Shaping a Minibinder for a Predicted Acetyltransferase

The target is a predicted acetyltransferase, or possibly one domain of it: MQPKKTQSENPDFRSLVARLDAELAARDGEDHAFYNQFNGVEALGRVVVLYNGAVPAGCGALKPFGEDAVEIKRMYTLPAHRGRGVASRVLKELEAWAREDGFSRVVLETGKRQPEAIALYEKHGYLRIPNYPPYEGVDNSVCFEKRFGRLQPEAPEGREAPGGGSSGNPEQ

The starting design is a three-helix minibinder of 63 residues: SKSPKEIMFELFNIGLKEFGMSQGEAYAIFRKLYKEAKKSPDASPELIKAFEEFLEIVQNFMR

A model of the two together, with the target as the first chain:
């Protein structure tokens, strides 16, 4: 599988995000019309799309977070490509990109009821931190951080995420 | 004829489009409104459920 570094106007990324949003609507039993009322996709300058041949199998993005960090956004893996380490590959590429561009830490928020997402981040060396805005006081939110510091080694060459734990919803 | 969730989405989009709010800023406002509604004895269970579902959907879009 081959990663591509791109940005949020990439049509394959937009297609993957549209599928993510449709899956969330179906899971919650919501009419897709609600999702069409959102005012477009947030502009994101650092996007990774992971291709299996010609097929965009999964994606993720980075958003600036304060002066020294980036936030992980829009993690998604196509159902047919889950269980194959796609999310782990995307995450490693995003981390490498953040480090290459001089950021010292990566943060994210996910749901407490998303055990696969939590497991993915824990396997990659992310640690629980107090919830950052706007998630302060949100009981169903957990926030994580990974630091690239002078006393902290580069992104670990630890175990690749198991295939099953890296598939599906971006919170995974 | 619009449901409470449909009205919430319209107001959320107005916040983004007309007032230049980020998704996180608009989300925080709706969380405050939800907390106020939960304190009110007059808020219907339907309205409270609509807030909860709306906030979860928006949070997913921000992820």
């Amino acid at each position: 599988m081959q990663p591509k570094k791109t940005q949020s106007e990439n049509p394959d990324f937009r297609s993957l995000v549209a599928r993510l949003d449709a899956e969330l609507a179906a899971r919650d039993g919501e009419d897709h019309a609600f999702y069409n009322q959102f005012n477009g996709v947030e502009a994101l300058g650092r996007v990774v799309v992971l291709y299996n041949g010609a097929v965009p199998a999964g994606c993720g993005a980075l958003k600036p977070f304060g002066e020294d960090a980036v936030e992980i956004k829009r993690m998604y893996t196509l159902p047919a490509h889950r269980g194959r380490g796609v999310a782990s590959r995307v995450l490693k590429e995003l981390e490498a990109w953040a480090r290459e561009d001089g950021f010292s830490r990566v943060v994210l928020e996910t749901g407490k009821r998303q055990p696969e997402a939590i497991a993915l981040y824990e396997k990659h060396g992310y640690l629980r931190i107090p919830n950052y805005p706007p998630y302060e006081g949100v009981d169903n939110s957990v926030c994580f951080e990974k630091r690239f510091g002078r006393l902290q080694p580069e992104a670990p060459e630890g175990r690749e995420a198991p295939g099953g734990g890296s598939s599906g919803n971006p919170e995974q | 004829s619009k449901s409470p969730k449909e009205i919430m989405f319209e107001l959320f989009n107005i916040g983004l489009k007309e007032f230049g709010m980020s998704q996180g800023e608009a989300y925080a406002i709706f969380r405050k409104l939800y907390k106020e509604a939960k304190k009110s004895p007059d808020a219907s269970p339907e309205l409270i459920k609509a807030f909860e579902e709306f906030l979860e959907i928006v949070q997913n879009f921000m992820r």

The site on the target includes a largely helical stretch bearing Leu24, Phe34, Tyr35 and Phe38, a polar region around Lys73, Arg74 and Glu109, and a loop running from Pro134 to Val138. The binder's first helix lies against the two phenylalanines, its second meets the loop, and its third reaches the polar region. All structures and binding outcomes here come from computer prediction, not measurement. Each variant changes the binder and is compared with the parent, the best design up to that point.

The first variant changes lysine 5 to phenylalanine, asparagine 13 to aspartate, glutamine 59 to methionine and arginine 63 to leucine. Computed binding is far weaker, with no reliable placement on the target. In the parent, Lys5 and Arg63 form salt bridges with target Glu30 and Glu109, Gln59 hydrogen bonds to target Glu109 and Ser141, and Asn13 rests on target Phe38. Three polar anchors become hydrophobic at once, so no single loss can be blamed. The parent stays.

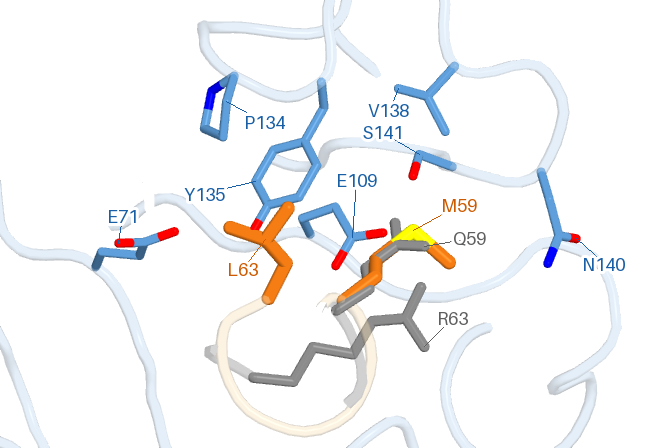
Arginine 63 to leucine and glutamine 59 to methionine, overlaid on the parent's pose near target Glu109 and Ser141, with old side chains gray, new ones orange and target residues blue. Each close-up shows one of several predicted models, with close polar atoms joined by dashes; a bond that most other predictions lack is treated as absent in the text.

After lysine 5 to threonine and arginine 63 to methionine, predicted binding is far worse than the parent's, and the pose is uncertain. Methionine keeps much of arginine's length, but neither new residue is charged, which suggests that at least one of the two salt bridges matters. Both changes are dropped.

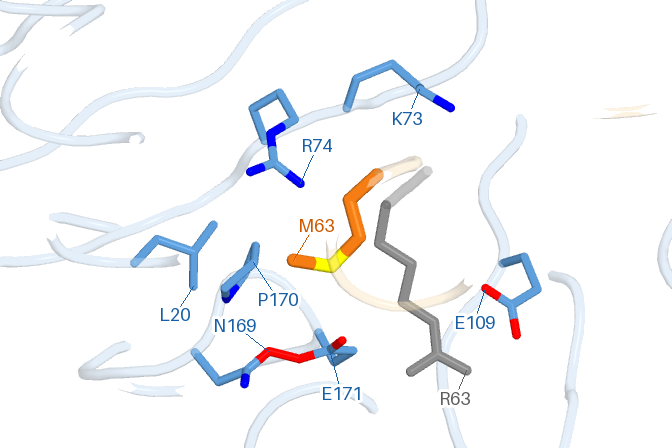
Arginine 63 to methionine, overlaid on the parent's pose near target Arg74 and Glu109.

Should tyrosine 27 to phenylalanine and asparagine 60 to glutamine be adopted, the target is expected to be held more tightly. Binder Tyr27 lies against target Pro134 and Tyr135, while Phe27 holds steadily only to Pro134. Gln60 contacts target Leu24, as Asn60 does. The contacts do not explain the gain, but this variant becomes the parent.

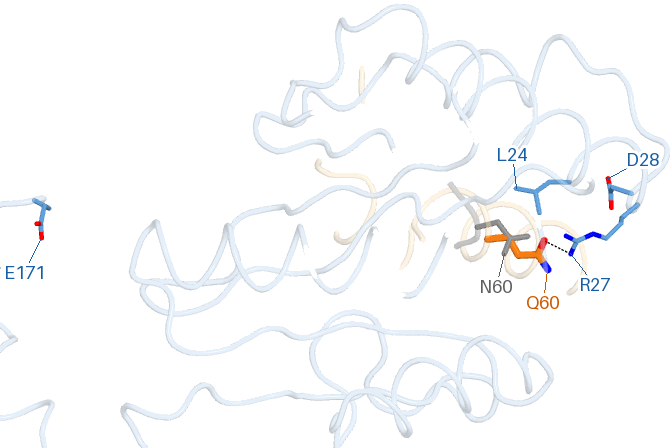
Asparagine 60 to glutamine, near target Leu24, Arg27 and Asp28.

For phenylalanine 12 to tyrosine and arginine 63 to lysine, the computation gives much weaker binding and no dependable pose. Binder Phe12 sits against target Phe38, where an added hydroxyl may be hard to accommodate. Lysine keeps the charge that pairs with target Glu109, but lacks arginine's reach and its broad hydrogen-bonding head. Either could be responsible, and neither is kept.

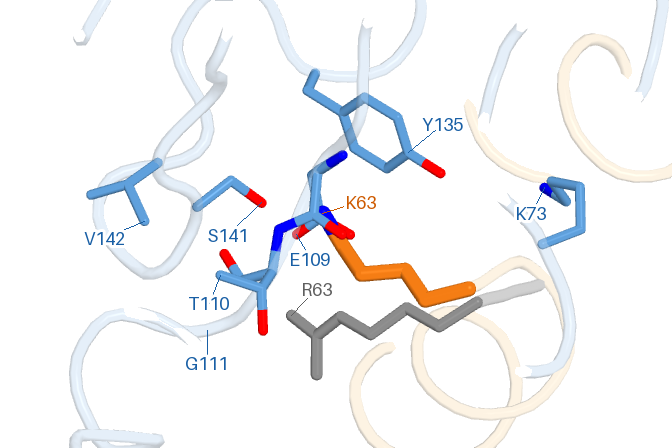
Arginine 63 to lysine, overlaid on the parent's pose near target Glu109 and Thr110.

With asparagine 13 to alanine and serine 22 to glutamate, modelled binding is better than the parent's. Binder Asn13 only grazes target Gln37 and Phe38, whereas the small, nonpolar Ala13 settles against Phe38. In a binder loop, Ser22 has no lasting contact, but Glu22 forms a salt bridge with target Lys63, despite the nearby negative charge of target Glu42. Binder Lys17 also gains a hydrogen bond to the Gln37 backbone. Both changes plausibly help, and both carry forward.

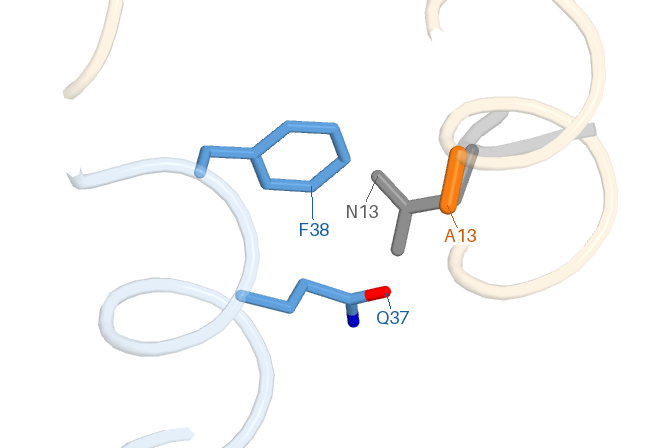
Asparagine 13 to alanine, beside target Gln37 and Phe38.

If we change phenylalanine 9 to tyrosine, leucine 16 to glutamine, glutamate 56 to aspartate and methionine 62 to glutamine, the predicted hold is far weaker, with no convincing pose. In the parent, Phe9 covers target Phe34, Leu16 meets target Phe38 and Val41, and Met62 lies on target Tyr135; Glu56 has no steady partner. Making three nonpolar contacts more polar probably costs too much, so the parent remains.

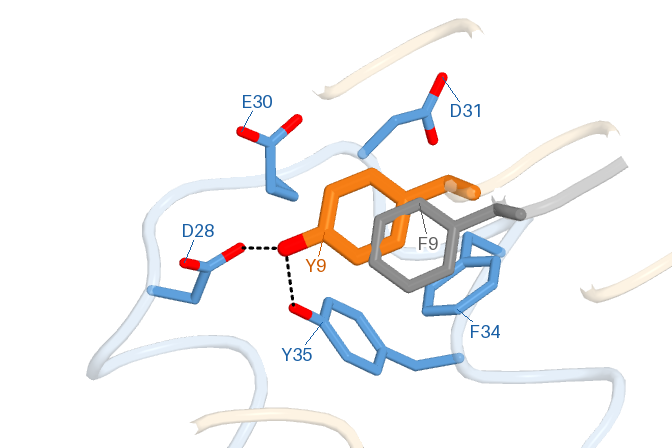
Phenylalanine 9 to tyrosine, near target Phe34 and Tyr35.

The next variant changes lysine 5 to asparagine, lysine 17 to phenylalanine, glutamine 59 to alanine and methionine 62 to glutamate. Computed binding falls sharply, and the binder's position is unresolved. The changes remove the groups that bond to target Glu30, Gln37, Glu109 and Ser141, and put a charge where methionine meets target Tyr135. These effects cannot be separated, and all four changes are discarded.

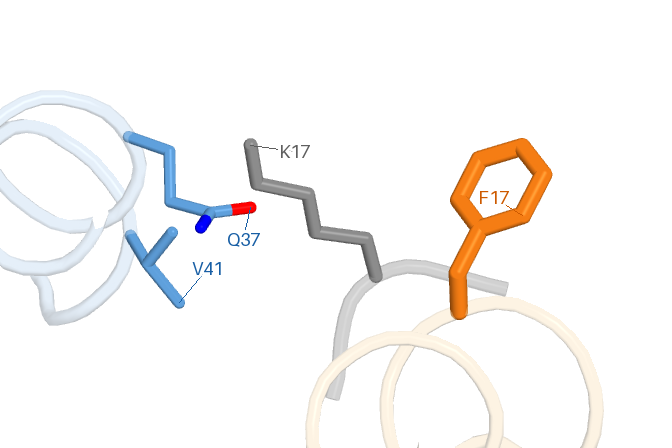
Lysine 17 to phenylalanine, overlaid on the parent's pose near target Gln37 and Val41.

After arginine 31 to asparagine and valine 58 to lysine, predicted binding is much poorer than the parent's, without a trustworthy pose. Binder Arg31 hydrogen bonds to the backbone of target Glu136 and Gly137 and leans on Val138; asparagine is probably too short to do this. Binder Val58 only brushes target Phe34, but a charge there might also disturb packing. The parent is retained.

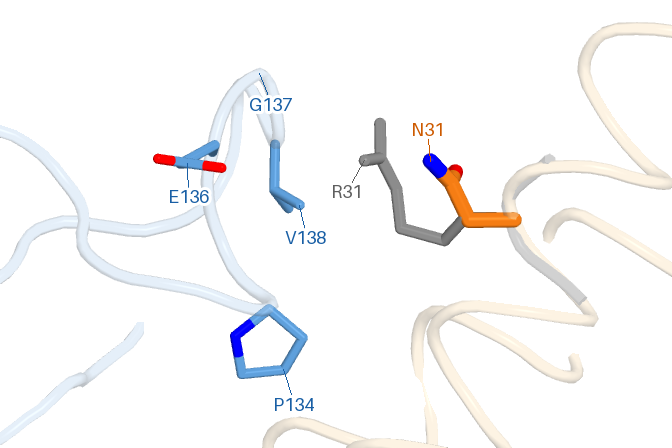
Arginine 31 to asparagine, overlaid on the parent's pose near target Glu136, Gly137 and Val138.

Should arginine 31 to valine and arginine 63 to glutamate be adopted, the target is expected to be held far more weakly, and no clear pose emerges. Valine's side chain cannot hydrogen bond to the target loop, and a glutamate at the binder's tip would likely repel target Glu109, its former salt-bridge partner. Neither change survives.

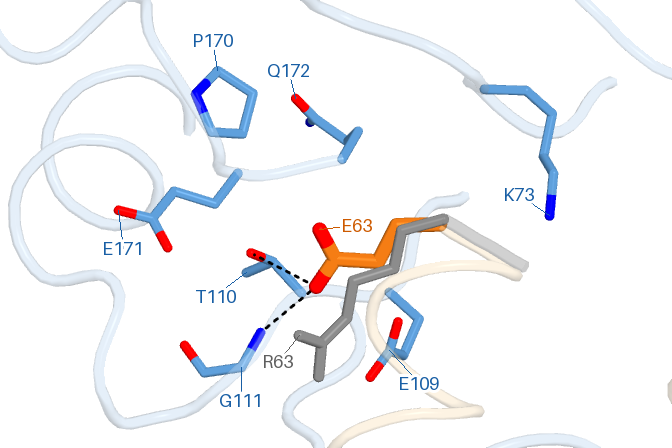
Arginine 63 to glutamate, near target Lys73, Glu109 and Thr110.

For glutamine 23 to methionine and arginine 63 to phenylalanine, computed binding is far weaker, with the placement in doubt. Binder Gln23 hydrogen bonds to target Glu42 and Arg63 pairs with target Glu109, so two acidic groups lose polar partners. The parent stays. Every replacement of Arg63 has accompanied a large loss, which points to its importance, although it never changes alone.

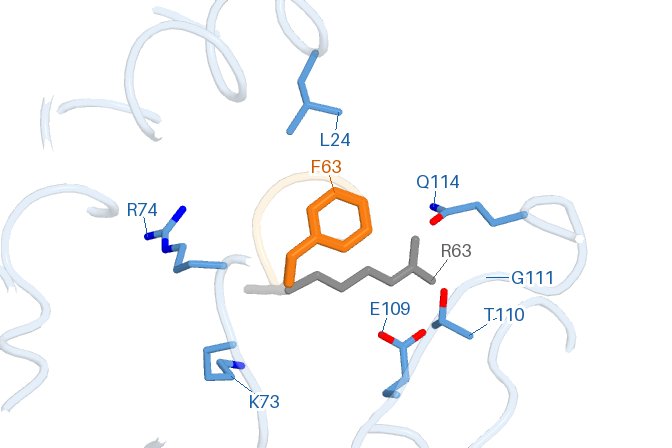
Arginine 63 to phenylalanine, near target Arg74, Glu109 and Thr110.

With phenylalanine 9 to valine and methionine 62 to tyrosine, modelled binding is far below the parent's, and no pose is credible. Valine may be too short to cover target Phe34. Binder Met62 bonds through its backbone to target Lys73 while touching Tyr135, and a rigid ring may fit that space poorly. The pair is set aside.

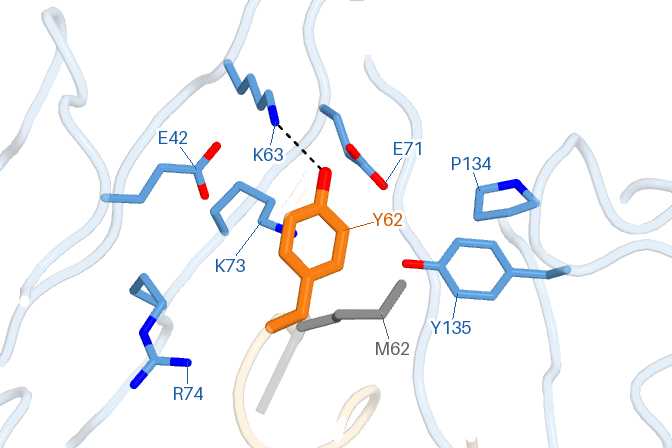
Methionine 62 to tyrosine, near target Lys73, Pro134 and Tyr135.

If we change phenylalanine 9 to leucine, alanine 28 to threonine, arginine 31 to lysine and glutamine 59 to proline, the predicted hold on the target tightens. Binder Leu9 still covers target Phe34, so a ring is not required there, and Thr28, like alanine, just skims target Pro134. Lys31 hydrogen bonds to the backbone of target Pro134 and Glu136 instead of Glu136 and Gly137, and binder Phe27 gains contact with target Val138. Pro59 gives up glutamine's hydrogen bonds to target Glu109 and Ser141, so these appear dispensable. No single change can take the credit, and all four enter the new parent.

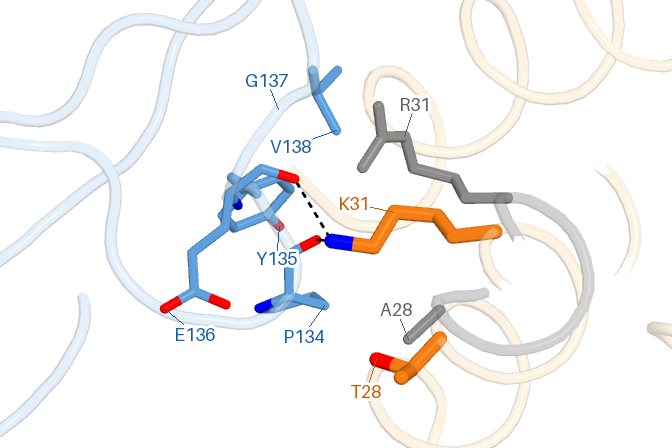
Arginine 31 to lysine and alanine 28 to threonine, beside target Pro134, Glu136 and Val138.

Now take leucine 16 to methionine, isoleucine 57 to valine, glutamine 60 to tyrosine and phenylalanine 61 to methionine. Computed binding is far weaker, though the binder still docks. Met16 keeps target Phe38 but loses Val41, and Val57 keeps target Tyr35 but loses Asp28. Tyr60 merely rests on target Arg27, to which the parent's Gln60 now hydrogen bonds. Met61 keeps target Phe38 and gains Tyr35, but loses Asp21 and a backbone bond to Arg74. Several losses may add up, and the parent is unchanged.

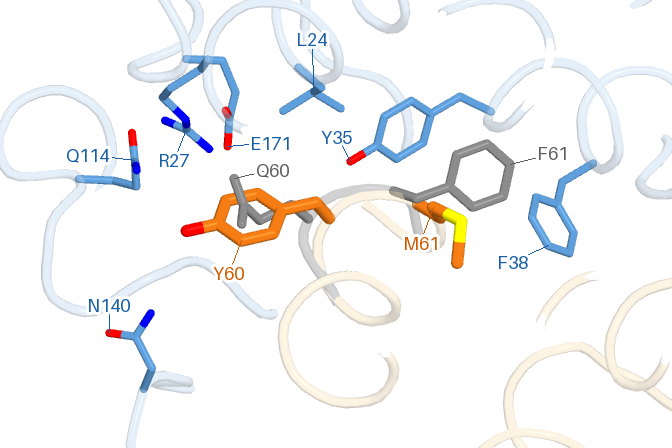
Phenylalanine 61 to methionine and glutamine 60 to tyrosine, near target Leu24, Arg27, Tyr35 and Phe38.

After phenylalanine 27 to tyrosine and leucine 55 to phenylalanine, predicted binding is far worse than the parent's, with no settled pose. Binder Phe27 lies on target Pro134 and Val138, and Leu55 is at the edge of Val138. The starting design docks with Tyr27, so the bulkier residue 55, or the combination, may be the difficulty. Both are rejected.

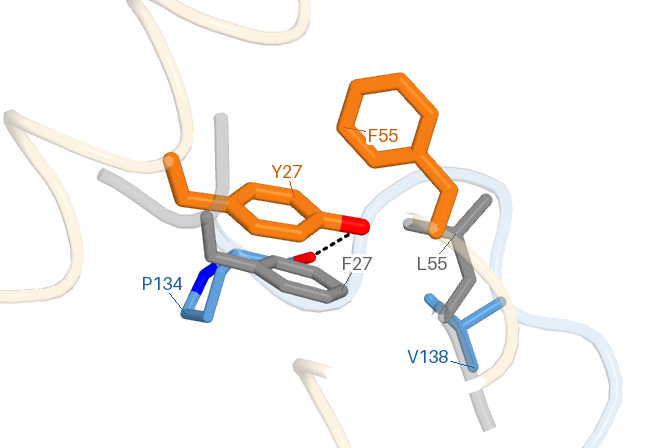
Phenylalanine 27 to tyrosine and leucine 55 to phenylalanine, near target Pro134 and Val138.

Should glutamate 6 to glutamine, methionine 8 to leucine, lysine 31 to arginine and glutamine 60 to asparagine be adopted, the target is expected to be held more weakly. Binder Gln6 removes a negative charge near target Glu30, residue 8 has no steady contact either way, and Arg31 makes the same backbone bonds as lysine. The shorter Asn60, however, loses the hydrogen bond to target Arg27, a plausible cause. Binder Leu16 and Glu56 also let go of target Val41 and Arg113, respectively. The parent stands.

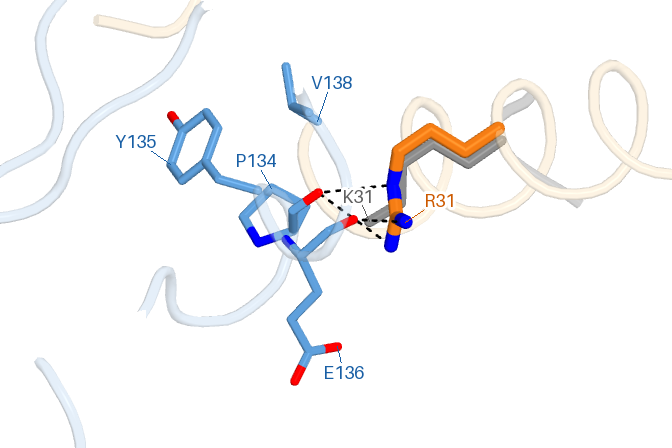
Lysine 31 to arginine, beside target Pro134 and Glu136.

For leucine 16 to valine and phenylalanine 61 to isoleucine, the computation gives tighter binding. Binder Val16 keeps target Phe38 and releases Val41. Ile61 gives up target Asp21 and the backbone bond to Arg74, but nestles among Phe34, Tyr35 and Phe38, where a branched side chain seems to fit well. Nearby, binder Gln60 gains a hydrogen bond to target Asp28 and Met62 reaches target Pro134, while Arg63 packs less against target Glu109 but keeps its salt bridge. The pair makes the new parent.

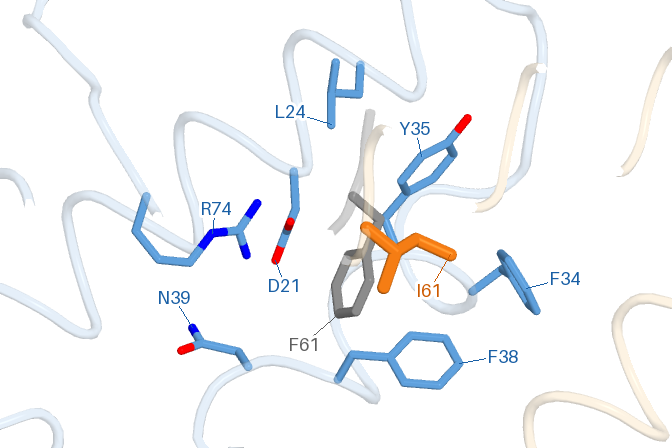
Phenylalanine 61 to isoleucine, among target Phe34, Tyr35 and Phe38.

With leucine 55 to glutamate and methionine 62 to leucine, modelled binding is worse than the parent's. Binder Glu55 remains peripheral, near target Val138. Leu62 keeps target Lys73 and Tyr135 but no longer touches Pro134, suggesting that methionine's reach is useful. Binder Gln60 also loses its bond to target Asp28, although Lys31 gains contact with Val138. Neither change is carried on.

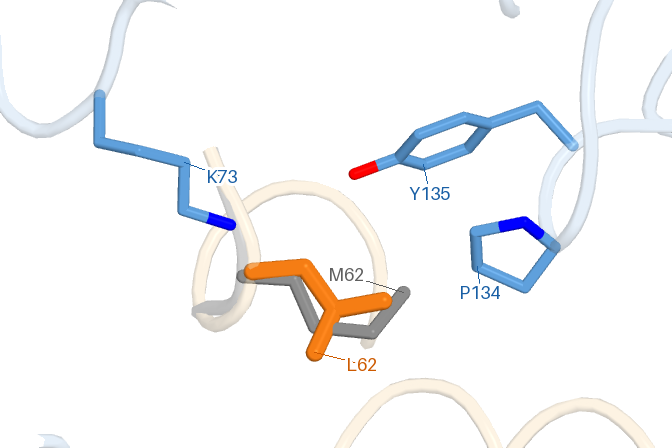
Methionine 62 to leucine, near target Lys73, Pro134 and Tyr135.

If we change alanine 13 to lysine, isoleucine 57 to lysine, glutamine 60 to asparagine and methionine 62 to alanine, the predicted hold is far weaker and the pose unreliable. The lysines put charges where the parent meets target Phe38 and Tyr35. The shortened residues 60 and 62 probably cannot maintain their contacts with target Arg27, Asp28, Pro134 and Tyr135. The parent is kept.

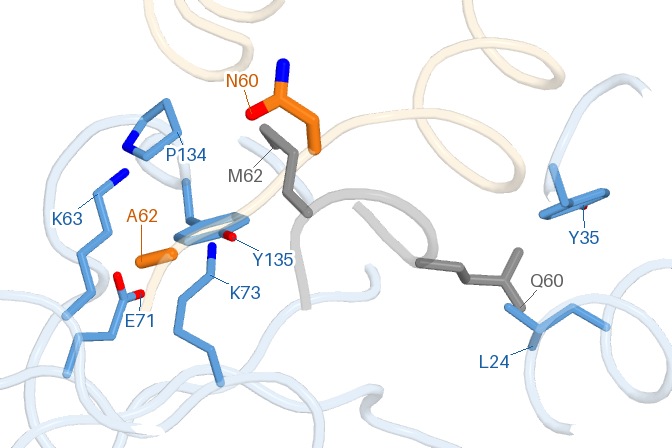
Glutamine 60 to asparagine and methionine 62 to alanine, overlaid on the parent's pose near target Leu24, Lys73 and Tyr135.

The best design is therefore the variant that introduces Val16 and Ile61, which has a confidently modelled interface and is predicted to bind far better than the start: SKSPKEIMLELFAIGVKEFGMEQGEAFTIFKKLYKEAKKSPDASPELIKAFEEFLEIVPQIMR

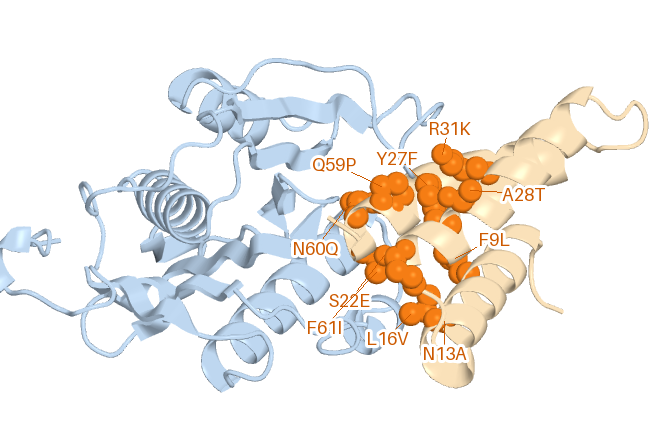
The final complex, with the target pale blue, the binder pale orange and side chains that differ from the start as orange spheres.

Because the changes come in groups, the lessons about single positions are inferences. The predictions favor a nonpolar face over target Phe34, Tyr35 and Phe38, built from binder Leu9, Phe12, Ala13, Val16, Ile57 and Ile61. They favor arginine at binder position 63, paired with target Glu109 and bonded backbone to backbone with Arg74. Beside it, the long, flexible Met62 suits target Pro134 and Tyr135, and Gln60 has the reach to bond with target Arg27 and Asp28. The target's Pro134 loop appears to want phenylalanine at binder position 27 and a long, positive hydrogen-bond donor at 31. At the rim, binder Lys5 and Glu22 complement target Glu30 and Lys63. The predictions argue against replacing Arg63 or Met62, shortening residue 60, putting a short side chain at 31, or adding polar and charged groups to the face that covers the target's aromatic rings.